# A minibinder for a bacterial peptidoglycan-binding protein

Target, a bacterial peptidoglycan-binding protein (possibly a single domain of it): MKKLIPADLTPHYSRAFLFCMDWIYEAEGGDSDHSADKGGRTRFGISKGAYPSVDIPTLTWPQAMRIYHRDFWRGSRAKELAEHGLLELAFLHCDGAINHGVPLANMLLQQVLGVKVDGILGSRTLAAAINHNQEDLLVDYFARRASKYSRIAVNDPSQITFLYGWHRRLFKLENRIEKATALEPFYIGVAA

Starting binder: MDVTPAEVELVRPVYRYILRENFGEDLEEAIAIPRREQPGSLFARYLRRVFAERGIDPFDPEQI

Modelled complex:
């Protein structure tokens, strides 16, 4: 089976999702030739452990994008955040969901919003995010994620070497988001 | 946000590493760039929150 995601499905992605995927491609090693294989276990950030039915060695980027769209863009409801014009929040939330899982990303967001922390981004959580002051929300959510990484390393010093990579990713993501917002809304696919 | 002293001490060398990687080996020169160009960034605000609870200015090379 050569093609798991027909080419005619890729034009259906929003520009917001494609911008997020351009970041994820870079963050997961797509700018270098070593993204493909540690013994066939991970490609484009998709692991055999998380996706045992995926043939990792033959996984293409369009196939990886379908997984990211289904399980993270839609699965975290970052899609709905972007549709409400909350692009920076959507990118930060989707990246977090990819990096440490949808339930934890939702819980960190809920903690910032002051709603029930159950790891499920339901209508109450979504409404709270939409109605929150966005500058405050972005700063507080970014800080909560960064503090989570620091606490992991405090609680388990063997994780200290990962702390550099986690913060480096956050620094690069923030710069990518800031550049996108300084450009124009049409670049990321949402009308002003 | 309740940032502990242990978290501050772990973040300090990480922050210096990020500065060196992106802005150069000389800490005073490296820190001047984000202080001047990115004072309102999410990362800059996070750093102020982490260090402010301990009276540390993350944009002062003598304090980090």
């Amino acid at each position: 089976m050569k093609k798991l995601i027909p080419a005619d499905l890729t034009p259906h992605y929003s520009r917001a999702f494609l911008f997020c995927m351009d970041w994820i491609y870079e963050a997961e090693g797509g700018d270098s030739d070593h993204s493909a294989d540690k013994g066939g276990r991970t490609r484009f950030g998709i692991s055999k452990g998380a996706y045992p039915s995926v043939d990792i060695p033959t996984l293409t980027w369009p196939q990886a994008m379908r997984i990211y769209h289904r399980d993270f863009w839609r699965g975290s409801r970052a899609k709905e955040l972007a549709e409400h014009g909350l692009l920076e929040l959507a990118f930060l939330h989707c990246d977090g969901a990819i990096n440490h899982g949808v339930p934890l990303a939702n819980m960190l967001l809920q903690q910032v919003l002051g709603v029930k922390v159950d790891g499920i981004l339901g209508s109450r959580t979504l409404a709270a995010a939409i109605n929150h002051n966005q500058e405050d929300l972005l700063v507080d959510y970014f800080a909560r994620r960064a503090s989570k990484y620091s606490r992991i390393a405090v609680n388990d010093p063997s994780q200290i070497t990962f702390l550099y990579g986690w913060h480096r990713r956050l620094f690069k993501l923030e710069n990518r988001i800031e550049k996108a917002t300084a450009l124009e809304p049409f670049y990321i696919g949402v009308a002003a | 946000m309740d940032v502990t002293p242990a978290e501050v001490e772990l973040v300090r060398p990480v922050y210096r590493y990020i500065l060196r990687e992106n802005f150069g080996e000389d800490l005073e020169e490296a820190i001047a760039i984000p202080r001047r160009e990115q004072p309102g960034s999410l990362f800059a605000r996070y750093l102020r929150r982490v260090f402010a609870e301990r009276g540390i200015d993350p944009f002062d090379p003598e304090q980090i």

All structures and changes in binding described here were computed rather than measured.

(1) R48E was predicted to leave binding essentially unchanged. Neither arginine nor glutamate at this position in the binder's third helix made lasting contact with the target, which probably explains why the charge reversal was tolerated. The neighbouring R49 stopped resting against target D140, at no evident cost. The starting design remained the running best.

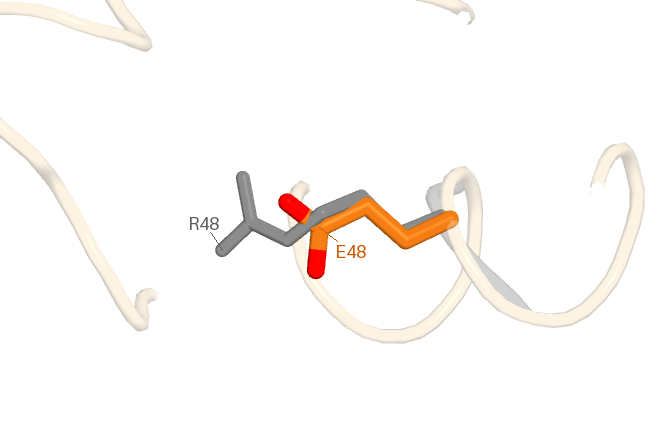
R48E, with the old side chain gray and the new one orange; target residues, blue in the close-ups, are too distant to appear here. Throughout, dashed lines are the polar contacts of just the one model drawn; some don't hold up in repeat predictions, and the text doesn't count them.

(2) D2Q/E21R was predicted to diminish binding. The backbone of binder loop residue D2 had hydrogen-bonded to target R151, while E21, in the first helix, had formed a salt bridge with target R168. The candidate could not be placed reliably on the target. An arginine facing R168 would turn attraction into repulsion, a plausible cause, although the replacements were not tested separately.

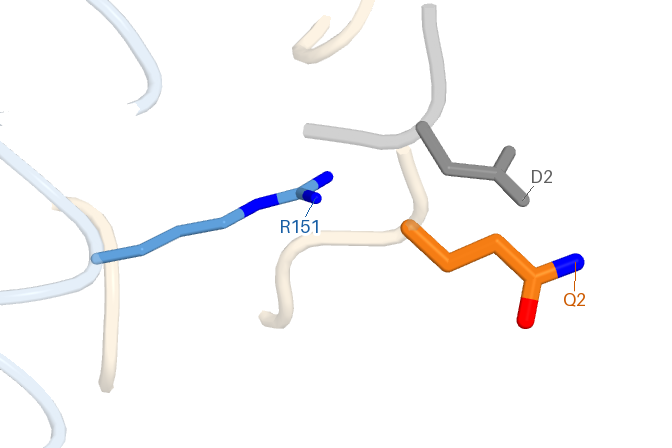
D2Q beside target R151, with the candidate superimposed on the earlier pose.

(3) With E7D, predicted binding diminished sharply. From the binder's first helix, E7 had hydrogen-bonded to target S147, lain against S150 and R151, and formed a salt bridge with R151. No dependable complex emerged with aspartate. Since it keeps the charge but is one methylene shorter, the site appeared to require reach as well as an acidic group.

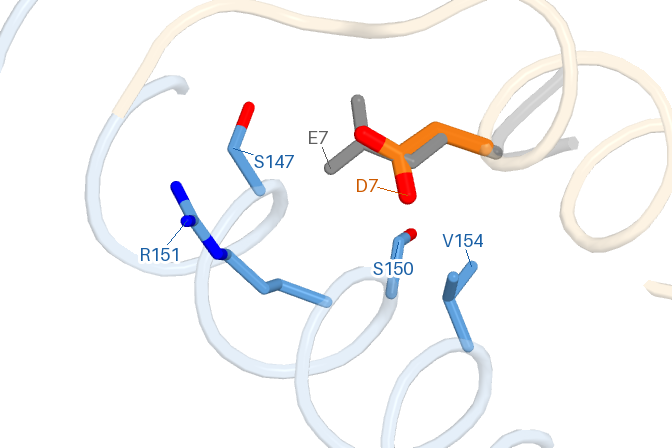
E7D among target S147, S150, R151 and V154.

(4) D2A/L10F was predicted to diminish binding greatly. L10, in the binder's first helix, had nestled against a nonpolar patch formed by target A153, V154 and I160. The new binding mode was uncertain, but a larger, rigid ring may have fitted that patch poorly. D2 had bonded to target R151 through its backbone, which alanine retains, though losing the nearby negative charge could also have mattered.

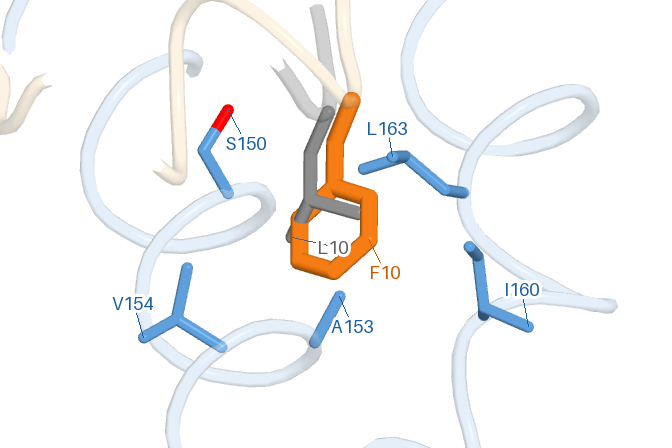
L10F with target S150, A153, V154, I160 and L163.

(5) For L10R/F43K, the prediction was diminished binding. Binder L10 had covered the patch around target V154, and F43, in the third helix, had met the rings of target F142 and F171. The candidate found no trustworthy placement. Burying a charge without a partner is costly, and either replacement could have incurred that penalty.

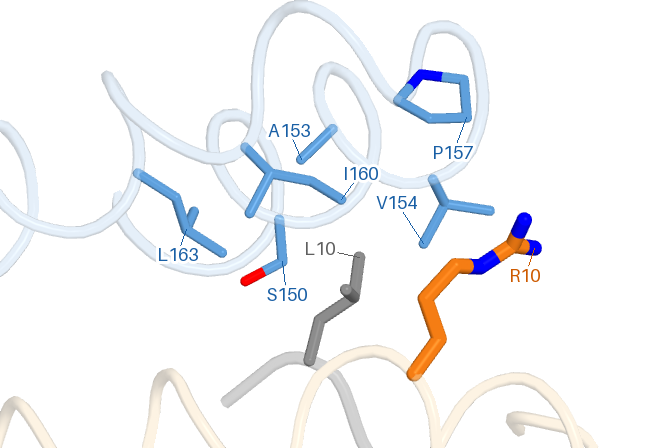
L10R overlaid on the earlier pose, with target S150, A153, V154, P157, I160 and L163.

(6) P13N was predicted to boost binding greatly, and the candidate became the running best. Proline and asparagine alike only grazed target Y164, so direct contact did not explain the gain. Elsewhere, binder L10 came to lie against target L163, while binder M1 loosened from target A143. Proline lacks the backbone amide hydrogen that a helix uses for bonding, so its removal may have let the first helix settle more favourably.

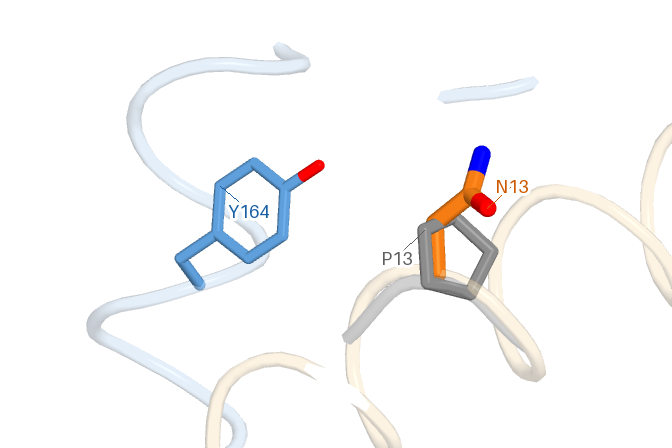
P13N next to target Y164.

(7) I18N/F43E brought a steep fall in predicted binding. Binder I18, in the first helix, and F43 had both leaned on target H167 and F171; F43 had also touched target F142 and made a backbone hydrogen bond to E174. The new contacts could not be established. Polar side chains probably suited this aromatic surface poorly, and target E174 may have repelled the glutamate.

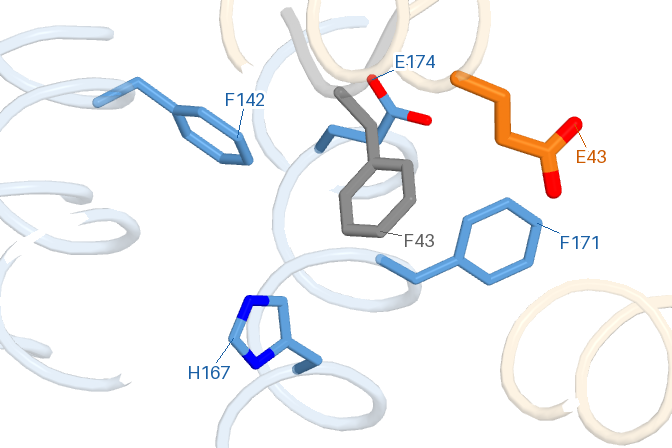
F43E superimposed on the earlier pose, with target F142, H167, F171 and E174.

(8) L10Q/R49I was predicted to diminish binding severely. It put a polar amide where binder L10 had met target A153, V154, I160 and L163, and removed the third-helix charge that had paired with target D140. No reliable arrangement was obtained, and either loss could have been responsible.

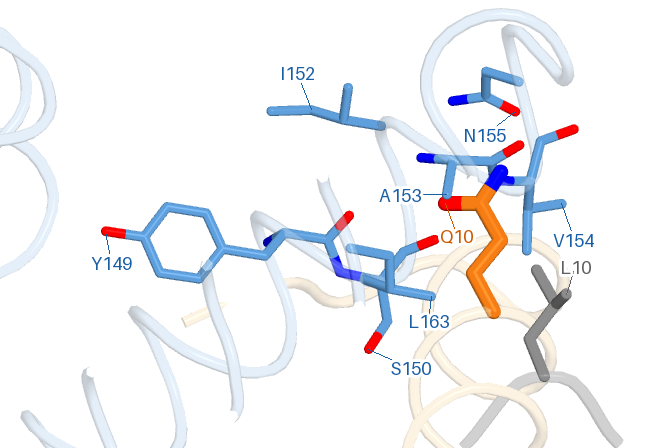
L10Q mapped onto the earlier pose, with target Y149, S150, I152, A153, V154, N155 and L163.

(9) F43D alone was enough to diminish predicted binding greatly. The binder lost the ring that had lain against target F142, H167 and F171, and its placement became uncertain. Together with the candidates containing lysine or glutamate here, this suggested a need for a large nonpolar side chain rather than a charge of either sign.

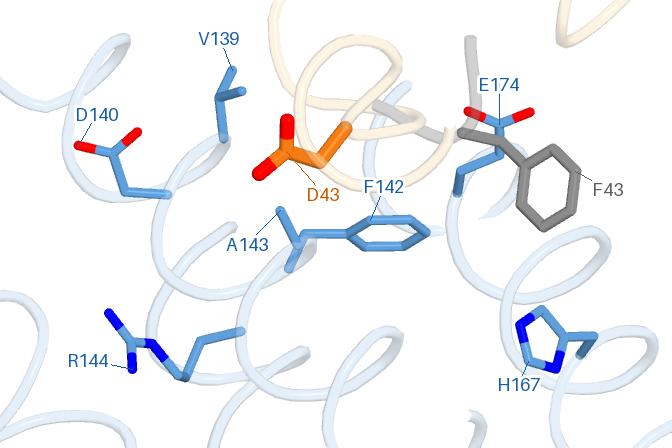
F43D overlaid on the earlier pose, with target V139, D140, F142, A143, R144, H167 and E174.

(10) T4S/Y17F was predicted to boost binding, and both replacements joined P13N in the running best. In the binder's first helix, F17 preserved the contact with target Y164 but gave up tyrosine's hydrogen bond to target R168, which therefore seemed dispensable. In the opening loop, S4 brushed target V154, whereas threonine had made no persistent contact. These small differences did not reveal which replacement produced the gain.

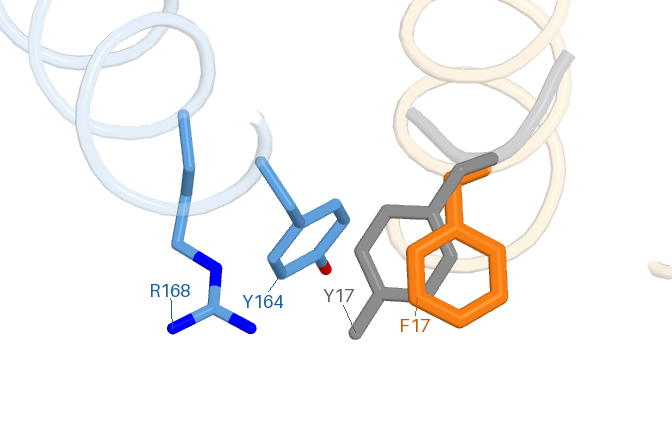
Y17F with target Y164 and R168.

(11) Q38R/R54H boosted predicted binding and was carried forward. Binder loop residue Q38 had hydrogen-bonded to target N175; arginine instead lay along target E174 and formed salt bridges with E174 and E178. Loop position 54 had no stable target contact before or after. Elsewhere, binder D2 regained its backbone bond to target R151 and binder E7 its packing there, while binder Y46 lost a hydrogen bond to target S150. Arginine complemented the acidic patch, but the paired change could not establish it as the cause.

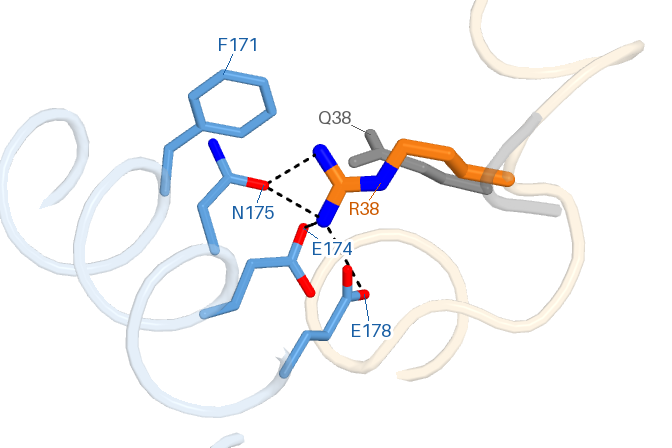
Q38R with target F171, E174, N175 and E178.

(12) R38Q/L47V was predicted to diminish binding. Reverting to glutamine removed the salt bridges to target E174 and E178, while position 47, in the binder's third helix, engaged the target with neither side chain. Binder I18 and F43 lost contact with target H167, and D2 its bond to target R151, although binder N13 and Y46 gained contacts with target Y164 and S147, respectively. Valine, smaller and less suited to helices than leucine, may have altered the support beneath the interface.

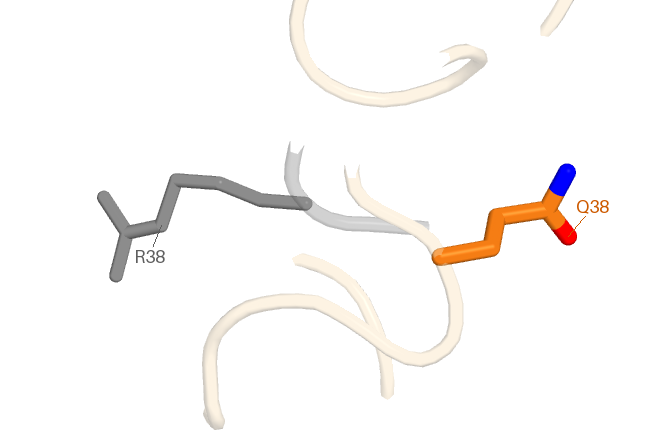
R38Q, with the old binder superimposed on the new pose and no target residue near enough to draw.

(13) With V3F/E28A, binding was expected to diminish. Binder loop residue V3 had skimmed target R151, and phenylalanine skimmed S147 instead. Position 28, in the second helix, made no lasting target contact in either form. Binder M1 gained contact with target R144, and target E174 lay against binder F43 rather than R38. These shifts offered no clear explanation.

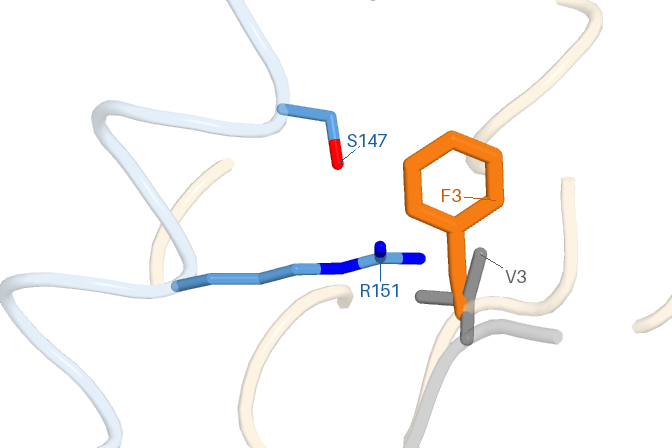
V3F near target S147 and R151.

(14) V3F/R38Q was predicted to diminish binding substantially. Binder F3 rested on target S147, and Q38 exchanged the salt bridges for a hydrogen bond to target N175. Binder M1 again reached target R144, but F43 lost both its contact with target H167 and its backbone bond to E174. New contacts at the binder's tip apparently did not offset disturbance at the centre. Both candidates containing V3F fared badly, though neither isolated it.

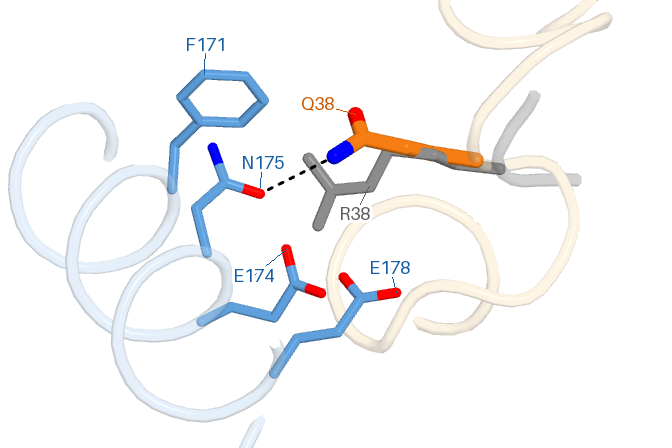
R38Q with target F171, E174, N175 and E178.

(15) M1N/N22I greatly diminished predicted binding. Binder M1 had lightly touched target A143, S147 and R151, whereas asparagine brushed only R151. In the first helix, I22 met target F171, as N22 had. Packing was lost elsewhere, between binder E7, F17 and R38 and target R151, R168 and E174, respectively. This suggested a broader shift in fit that could not be assigned to either replacement.

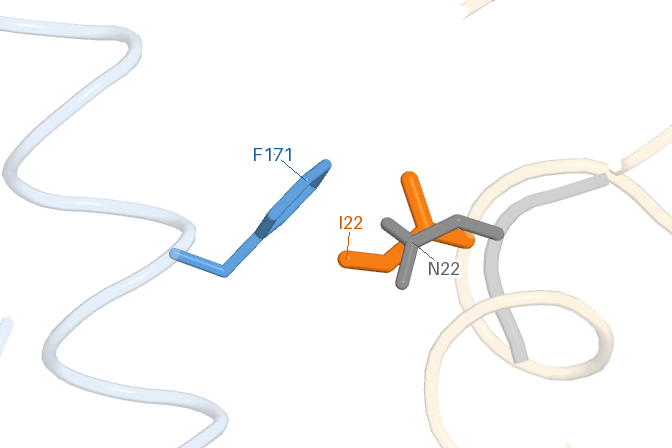
N22I beside target F171.

(16) F43M/Y46M was predicted to diminish binding sharply. In the binder's third helix, M43 lay against target F171 and E174 and kept the backbone bond, but lost F142 and H167. Binder M46 retained target F142 and A143 and reached F171, but lost A146 and H167, including tyrosine's hydrogen bond. Binder L10, F23 and R38 also shed contacts, while M1 and V50 gained others. Flexible nonpolar chains apparently could not stand in for this pair of rings.

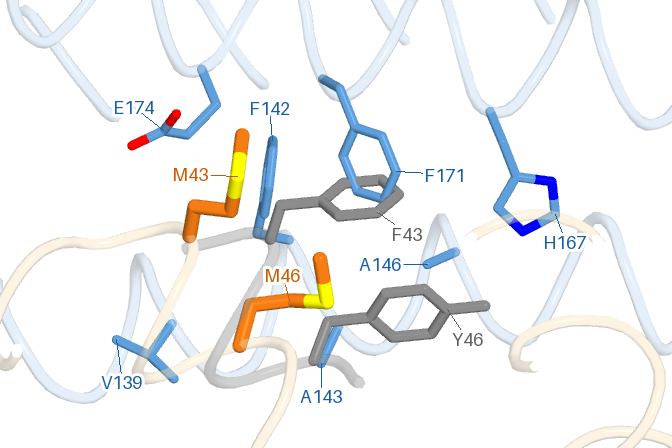
F43M/Y46M with target V139, F142, A143, A146, H167, F171 and E174.

(17) R38Q alone was predicted to leave binding about the same, and the running best kept its arginine. A hydrogen bond to target N175 replaced the salt bridges to E174 and E178, which thus appeared to offer little net advantage. The losses in candidates 12 and 14 therefore probably arose from L47V and V3F, alone or combined with the reversion, and the gain in candidate 11 could not be credited simply to arginine.

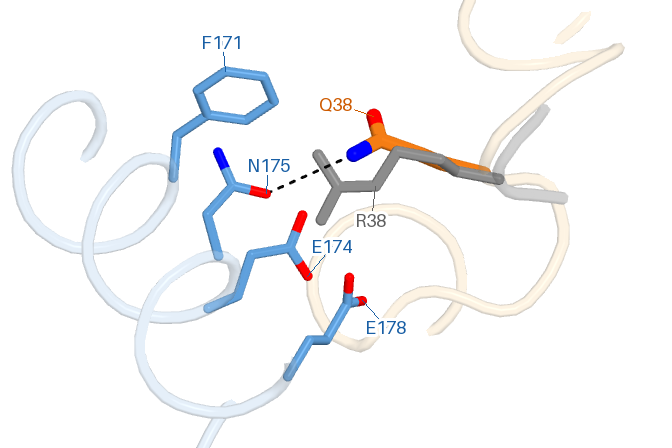
R38Q alongside target F171, E174, N175 and E178.

The best design overall was candidate 11, carrying T4S/P13N/Y17F/Q38R/R54H, which was predicted to bind far better than the starting design and had a confidently modelled interface.

Final binder: MDVSPAEVELVRNVYRFILRENFGEDLEEAIAIPRRERPGSLFARYLRRVFAEHGIDPFDPEQI

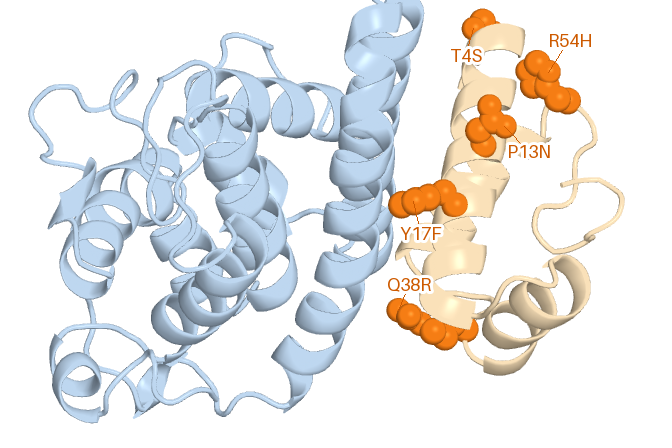
The final complex, with the target pale blue, the binder pale orange and the side chains of T4S/P13N/Y17F/Q38R/R54H as orange spheres.

The predictions favoured a binder that covered the target's nonpolar and aromatic surface with closely fitting side chains. Binder L10 suited the patch around target V154, while V14 and F17 met target Y164. Binder I18, N22 and F23 gathered around target F171, and L42 lay near target L138 and V139. Aromatic rings at binder positions 43 and 46 spanned target F142 and H167. Around this core, binder glutamates 7 and 21 paired with target R151 and R168, and binder arginines 45 and 49 with target E135 and D140. Asparagine was strongly preferred to proline at binder position 13, whereas position 38 accepted arginine or glutamine.

The clearest things to avoid in the binder were shortening E7 and putting aspartate at position 43. Paired replacements also argued, less directly, against other charges at 43, aromatic or polar residues at 10, a polar residue at 18, a positive charge at 21, phenylalanine at 3, valine at 47, and the combinations M1N/N22I and F43M/Y46M.